# Mutating a nanobody against a Bradyrhizobium DUF6894 protein

A phenylalanine, ringed by aromatic side chains from the starting nanobody, was the most distinctive residue of this site. It belonged to the target, a DUF6894 domain-containing protein from Bradyrhizobium, and lay on a strand near a helix bearing an exposed aspartate. Nothing was tested at the bench, so every structure and every change in binding described here is a model's prediction.

Target sequence: MTRYSFKISNGGDFSDSEELPNDQEAWHQALRTVRDIESTLNPNGGDWSLVVHREGDPLYRIDVRAQKLN

Starting nanobody: QVQLQESGGGLEQAGDSLRLSCAASGLTLSKYHMGWFRQAPGKEREFVAYITRSGSFTYYTNSVKGRFTISRDNAKNTVYLQMNSLKPEDTAVYYCARIKYVDFQTGTFEPDYWGQGTQVTVSS

This is the structural model for those sequences.
């Protein structure tokens, strides 16, 4: 089990930590978190990121951008 | 006909543990993000904990981090708050709430439906 932190950037210091067996499970959880959080997005769109650290070291980043064009 | 019903409140001593439950009827909790809020005597209702609809992400106010754990059992249509290492400062009415909107830029959690509350009292 390795400690991973999941931080939502560009929106303050929202983070959660979890013990997971490996990097692949951390990636799957990152994807699930992004899908969950998308349901709460401001209807006007926006930019935000999910950053995952493995024992304090950066590991993954998922960037989300939603824009109304026109 | 929508109802959020908290239970599990009581009188505890500092250092004790307590588990709150929030059972829902008339709505399917797995569709919604949920939170716990609390209101101490003479104070405004304040955010305690948040959990995403699948349970993939949780977030806590700083004063409860490491002591409280929010969880959910979507098969039982229930949300929980496990409160460990209780302090007299944790004395409040605890409310379960459905979260309509979260602004991660401002750190704002906006509920649109509240439970009735359960009293937690912690003596030193």
């Amino acid at each position: 089990m390795t400690r991973y932190s999941f931080k939502i950037s560009n929106g303050g210091d929202f983070s959660d930590s979890e013990e997971l067996p490996n990097d692949q499970e951390a990636w799957h959880q990152a994807l699930r978190t992004v899908r969950d959080i998308e349901s709460t997005l401001n209807p006007n769109g926006g930019d935000w990121s999910l950053v995952v650290h493995r024992e304090g070291d950066p590991l993954y980043r998922i960037d989300v951008r939603a824009q109304k064009l026109n | 006909q929508v109802q959020l019903q908290e239970s599990g409140g009581g009188l505890e001593q500092a250092g004790d543990s307590l588990r709150l439950s929030c059972a829902a009827s008339g709505l399917t909790l797995s569709k919604y993000h949920m939170g716990w809020f609390r209101q101490a005597p003479g104070k405004e209702r304040e955010f305690v904990a948040y959990i995403t609809r699948s349970g993939s992400f949780t977030y806590y106010t700083n004063s409860v981090k490491g002591r409280f754990t929010i969880s959910r059992d979507n098969a039982k249509n229930t949300v929980y708050l496990q409160m460990n290492s209780l302090k007299p400062e944790d004395t409040a009415v605890y409310y379960c709430a459905r979260i309509k909107y979260v602004d991660f830029q401002t750190g704002t959690f906006e509920p649109d439906y509240w439970g009735q509350g359960t009293q937690v009292t912690v003596s030193s």

Residues are numbered sequentially along each chain, without an antibody numbering scheme. At the outset, the nanobody's CDR2 loop spanned the target's helix around Asp36 and its strand around Phe14. CDR3 reached Phe14, Ile8 and the far end of the helix, while His33 of CDR1 touched the target's Asp36, Ser39 and Thr40. Each step mutated the parent sequence, meaning the best design up to that point, and was judged against it.

## Step 1: F57T

F57T underperformed in silico. In CDR2, Phe57 had rested against the target's Phe6, Ile8, Phe14, Ser15, Asp16 and Thr33, bridging strands and helix. With threonine there, the model could not place the nanobody reliably. A small, polar side chain probably left too much of this partly hydrophobic surface uncovered, and the mutation was dropped.

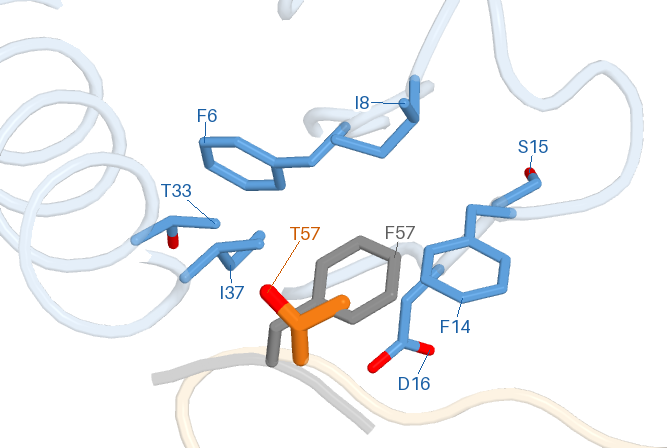
F57T near the target's Phe6, Ile8, Phe14 and Thr33, with the old side chain in gray, the new one in orange and target residues in blue. The close-ups each come from a single predicted structure, whose polar contacts are dashed; a bond that most other predictions lack is treated as absent in the text.

## Step 2: Y59H

Y59H was predicted to be harmless, though it offered no advantage. Histidine lay against the target's Phe14 as the CDR2 tyrosine had, and the nanobody's Phe104 gained a main-chain hydrogen bond with the target's Gly12. One flat ring could apparently stand in for another. The parent sequence kept Tyr59.

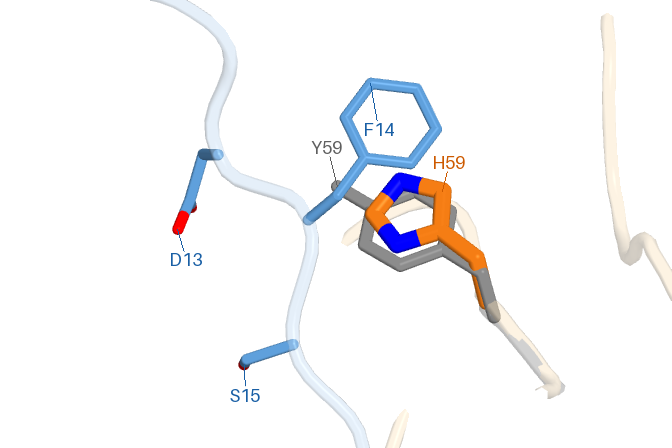
Y59H beside the target's Asp13, Phe14 and Ser15.

## Step 3: Y59K + V102T

Together, Y59K + V102T were expected to reduce affinity. Tyr59 had contacted the target's Phe14, and Val102 in CDR3 its Thr40, but the mutant gave no dependable complex. Lysine replaced a ring with a flexible, charged chain, and threonine made a nonpolar contact more polar. Either could have been responsible, and neither was kept.

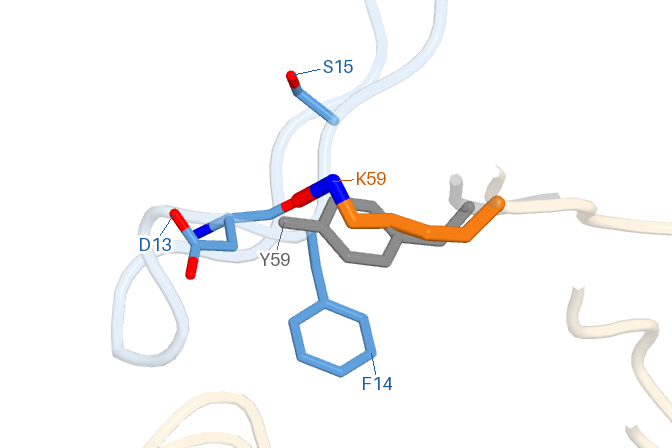
Y59K with the target's Asp13, Phe14 and Ser15.

## Step 4: Y59G + F104L

The pair Y59G + F104L was predicted to diminish binding. Glycine removed the side chain that had met the target's Phe14, while leucine shrank the CDR3 residue lodged among the target's Ile8, Phe14 and Ile37. The binding mode became uncertain. Losing two rings around Phe14 may have been too much, but their separate effects were unknown. The parent sequence stood.

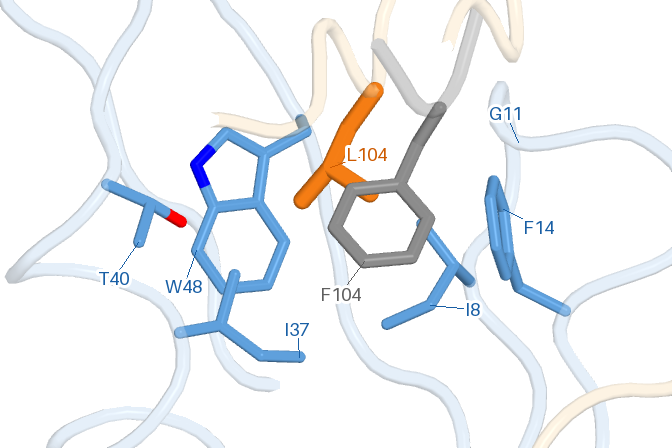
F104L among the target's Ile8, Phe14, Ile37 and Trp48.

## Step 5: S56N + V102I

S56N + V102I underperformed the parent sequence in silico. Ser56 in CDR2 had nestled against the target's Arg32 and Thr33, hydrogen-bonding to Asp36 and, through backbone, to Gln29 and Thr33. Val102 had touched the target's Thr40. Both replacements were larger and may have crowded the helix, although no trustworthy structure emerged to show this. Both were discarded.

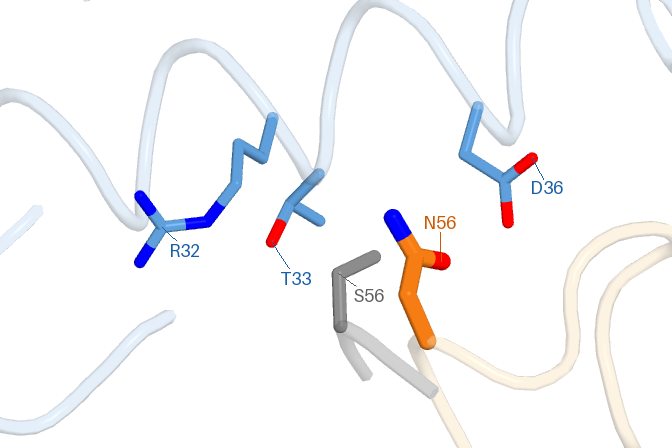
S56N next to the target's Arg32, Thr33 and Asp36.

## Step 6: F104W

F104W was expected to leave affinity about the same. Tryptophan retained phenylalanine's contacts with the target's Ile8, Phe14 and Ile37 and added a hydrogen bond to Thr40. The patch evidently had room for a larger ring, but the extra bond brought no clear benefit, so Phe104 stayed.

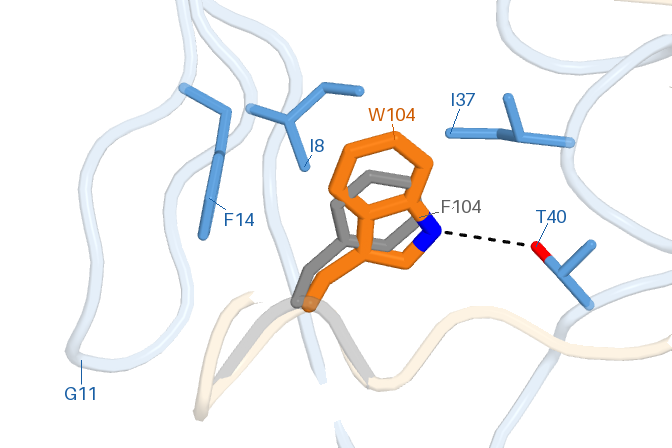
F104W with the target's Ile8, Phe14, Ile37 and Thr40.

## Step 7: F104L + G107L

F104L + G107L was predicted to boost binding. Leu104 still touched the target's Ile8 and Phe14, but exchanged Ile37 for Leu41 and Trp48 and made a backbone hydrogen bond to Asn10. Further along CDR3, Gly107 had only grazed the target's Phe14, whereas Leu107 sat against it.

The branched leucine may have fitted a different part of the hydrophobic patch while its partner covered more of Phe14. Neither was tested alone, so the credit belonged to the pair. Both entered the parent sequence.

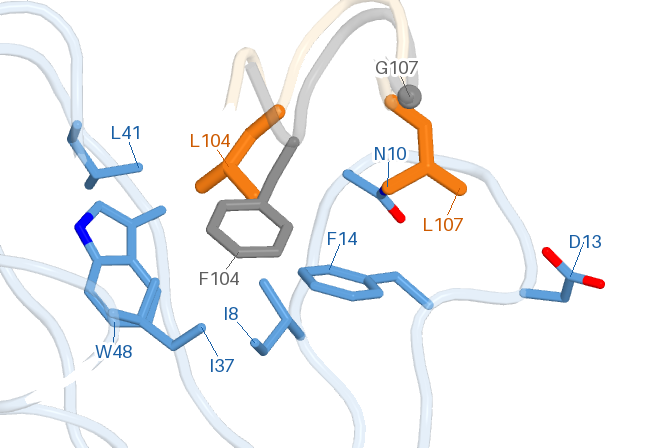
F104L + G107L among the target's Ile8, Asn10, Phe14, Leu41 and Trp48.

## Step 8: L104P

The model predicted L104P to be harmful. Proline kept contact with the target's Ile8, Leu41 and Trp48 and reached Ile37, but lost Phe14 and the backbone hydrogen bond to Asn10. New hydrogen bonds, from the nanobody's Ser56 to the target's Thr33 and from its Gln105 to the backbone of the target's Asp47, did not compensate. Proline's short reach and constrained backbone probably suited the loop less well, and Leu104 remained.

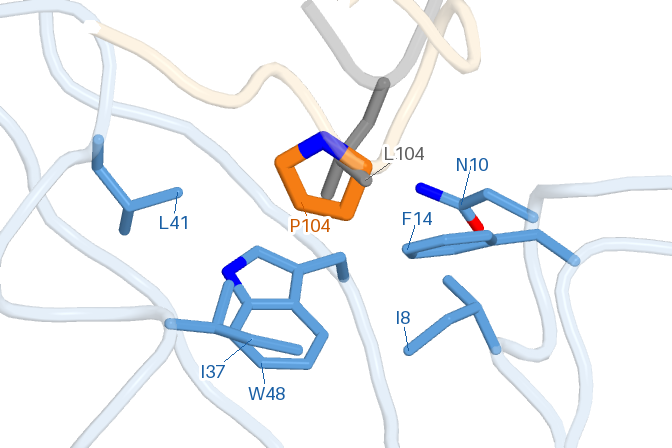
L104P near the target's Ile8, Phe14, Ile37, Leu41 and Trp48.

## Step 9: R53S + L104F

With R53S + L104F, affinity was expected to fall. In CDR2, the salt bridge from Arg53 to the target's Asp36 became a hydrogen bond from an uncharged serine. Phe104 regained the target's Ile37 but gave up Leu41 and the bond to Asn10. A main-chain hydrogen bond that the parent sequence made between its Val102 and the target's Thr40 also disappeared. Weaker charge pairing and a shifted CDR3 were both plausible causes, and the pair was not adopted.

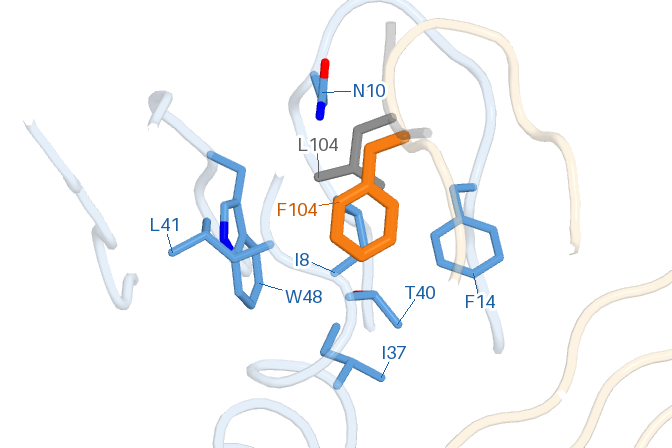
L104F with the target's Ile8, Phe14, Ile37, Leu41 and Trp48.

## Step 10: Y59R

Y59R was predicted to diminish binding sharply. In the parent sequence, Tyr59 lay against the target's Asp13 and Phe14, but the arginine variant could not be docked with any certainty. A nearby aspartate was thus no guarantee that a positive charge would help. Given the tolerance of histidine, the position seemed to prefer an aromatic ring, and tyrosine was retained.

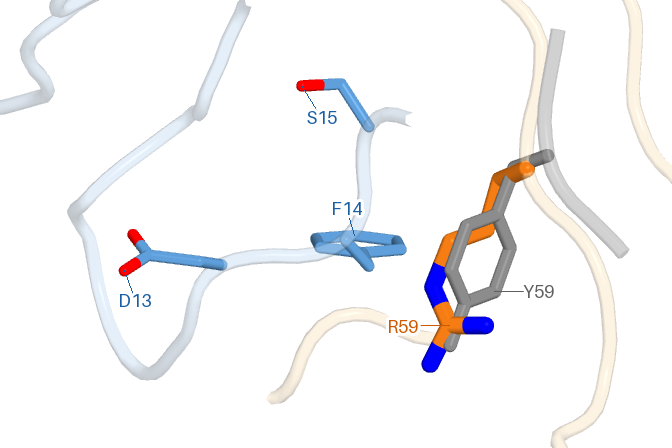
Y59R alongside the target's Asp13, Phe14 and Ser15.

## Step 11: Y50F + Y59S

In silico, Y50F + Y59S underperformed. Without its hydroxyl, CDR2 residue 50 switched from the target's Ile37 to Phe14, while Ser59 kept Phe14 but lost Asp13. The nanobody's Leu107 picked up the target's Gly12, yet its His33 and Val102 lost their hydrogen bonds to the target's Ser39 and Thr40. This suggested a loosened hold on the helix, attributable to neither mutation alone. Both tyrosines stayed.

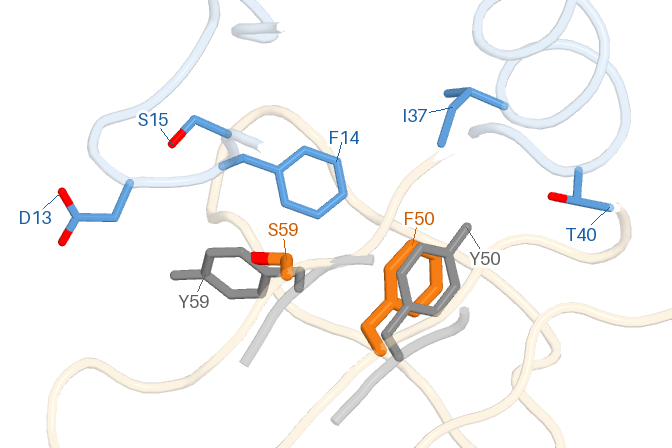
Y50F + Y59S near the target's Asp13, Phe14, Ile37 and Thr40.

## Step 12: R53P + L104T

R53P + L104T was predicted to be harmful. Pro53 touched the target's Asp36 but could form no salt bridge. Thr104 held on to the target's Ile8 and Phe14 while losing Leu41, Trp48 and the bond to Asn10.

Elsewhere, the nanobody's Ser56 gained a hydrogen bond to the target's Thr33, and its Gln105 met Asn10. However, its His33 no longer leaned on Asp36, and Val102 lost its main-chain bond to Thr40. Giving up both charge pairing and hydrophobic coverage probably outweighed the gains, and the parent sequence was unchanged.

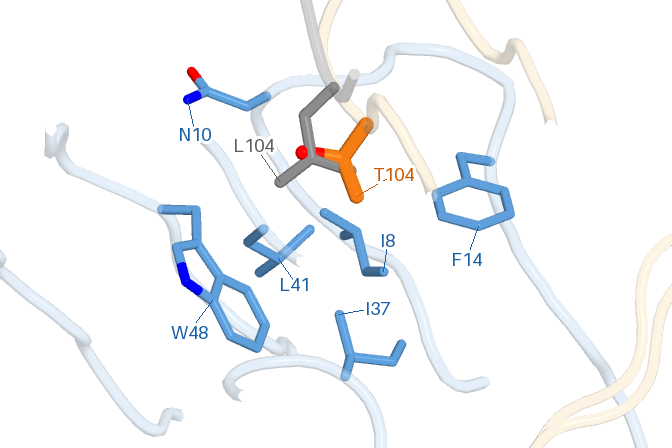
L104T among the target's Ile8, Phe14, Leu41 and Trp48.

## Step 13: S56H

S56H was expected to reduce affinity greatly. Serine had fitted closely against the target's helix, hydrogen-bonding with Gln29, Thr33 and Asp36, and histidine yielded no credible arrangement of the two proteins. Like the earlier pair containing asparagine, this suggested room for only a small side chain. Ser56 was kept.

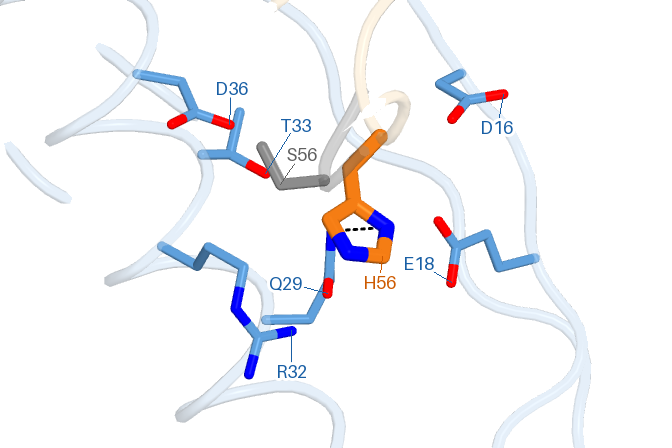
S56H by the target's Gln29, Arg32, Thr33 and Asp36.

## Step 14: V102A + L104T

V102A + L104T underperformed by a wide margin in silico. Val102 had shared a main-chain hydrogen bond with the target's Thr40, and Leu104 had covered its Ile8, Phe14, Leu41 and Trp48. The mutant's position on the target was unresolved. Alanine can make the same backbone bonds as valine, so reduced hydrophobic bulk or an altered CDR3 shape was a likelier explanation. Neither mutation went forward.

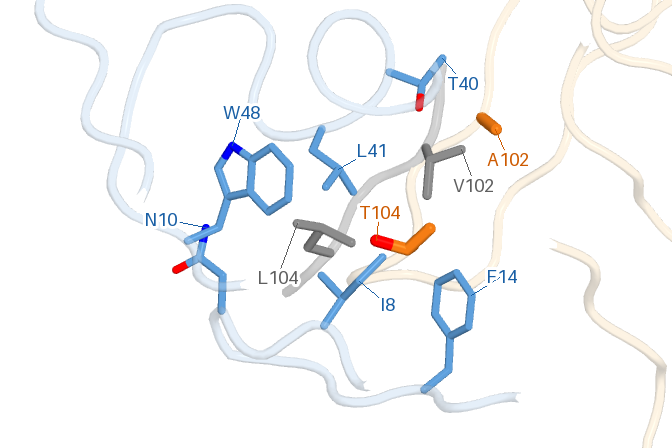
V102A + L104T near the target's Ile8, Phe14, Thr40, Leu41 and Trp48.

## Step 15: T58R

T58R was expected to enhance affinity. Thr58 in CDR2 had hydrogen-bonded to the target's Asp16 through both backbone and side chain. Arginine preserved the backbone bond, lay along Asp16 and formed salt bridges with both Asp16 and Glu18.

These acids sit two residues apart on a strand and so face the same way, which suits a long, positively charged side chain. That pairing appeared to outweigh the loss of a backbone hydrogen bond between the nanobody's Ser54 and the target's Asp36. Arg58 joined the parent sequence.

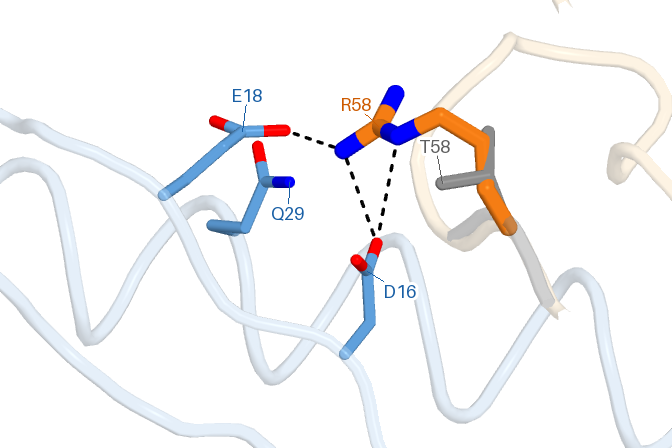
T58R with the target's Asp16, Glu18 and Gln29.

## Step 16: R58Q + Y59P

R58Q + Y59P was predicted to be very harmful. Gln58 kept the backbone bond to the target's Asp16 but lost the salt bridges, while Pro59 still touched Phe14. The nanobody's Tyr50 and Phe57 gained contacts with the target's Phe14 and Ile37 respectively, and Ser54 recovered its backbone bond to Asp36, but Val102 no longer rested on Thr40. The missing charge, the missing ring and proline's stiffness could all have contributed. The pair was set aside.

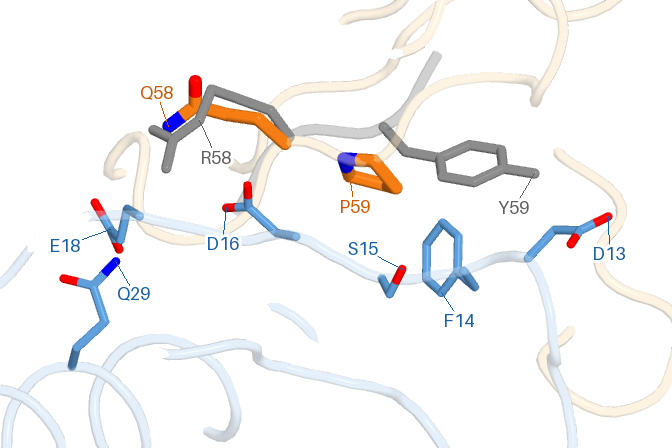
R58Q + Y59P beside the target's Phe14, Asp16 and Glu18.

## Step 17: F57V + L104M

For F57V + L104M, the model predicted severely diminished binding and settled on no convincing complex. Phe57 had spanned the target's strands and helix, and Leu104 had sat among its Ile8, Phe14, Leu41 and Trp48. Both replacements were hydrophobic, so size and shape seemed to matter too. Valine's small size echoed F57T, although the flexible methionine may have shared the blame. The parent sequence was retained.

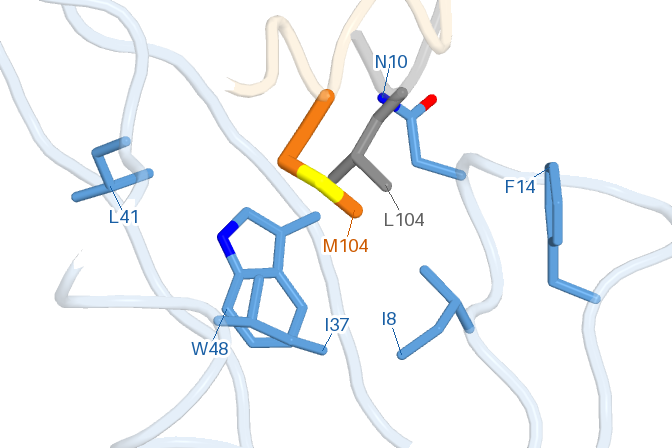
L104M among the target's Ile8, Phe14, Leu41 and Trp48.

## The resulting design

The best design carried T58R + F104L + G107L. It far outperformed the starting nanobody in silico, although its modelled interface was only moderately confident.

Final nanobody: QVQLQESGGGLEQAGDSLRLSCAASGLTLSKYHMGWFRQAPGKEREFVAYITRSGSFRYYTNSVKGRFTISRDNAKNTVYLQMNSLKPEDTAVYYCARIKYVDLQTLTFEPDYWGQGTQVTVSS

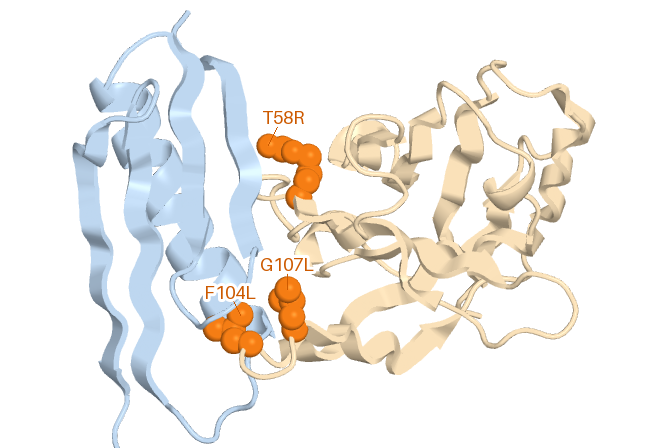
The whole final complex, with the target in pale blue, the nanobody in pale orange and the side chains that differ from the start as orange spheres.

## What this target wants from a binder

The predictions favored broad hydrophobic coverage of the target's Phe14 and its neighbors. On the binder, this meant a large ring at position 57, an aromatic residue such as tyrosine or histidine at 59, and leucines at 104 and 107 taken together. Leu104 extended the coverage to the target's Leu41 and Trp48, with the binder's Tyr50, Tyr101 and Phe109 contributing around it.

They also favored positive charge where it could pair directly with acids: the binder's Arg58 with the target's Asp16 and Glu18 and, on less direct evidence, its Arg53 with Asp36. Along the target's helix, the best design kept the binder's small Ser56, its hydrogen-bonding His33, Thr52 and Ser54, and Val102 against Thr40.

The models argued against shrinking binder position 57, enlarging 56, placing a long basic side chain at 59 or putting proline at 104. Threonine at 104 and replacements of Arg53 or Val102 also fared poorly, but only ever alongside another mutation, so those warnings were less certain.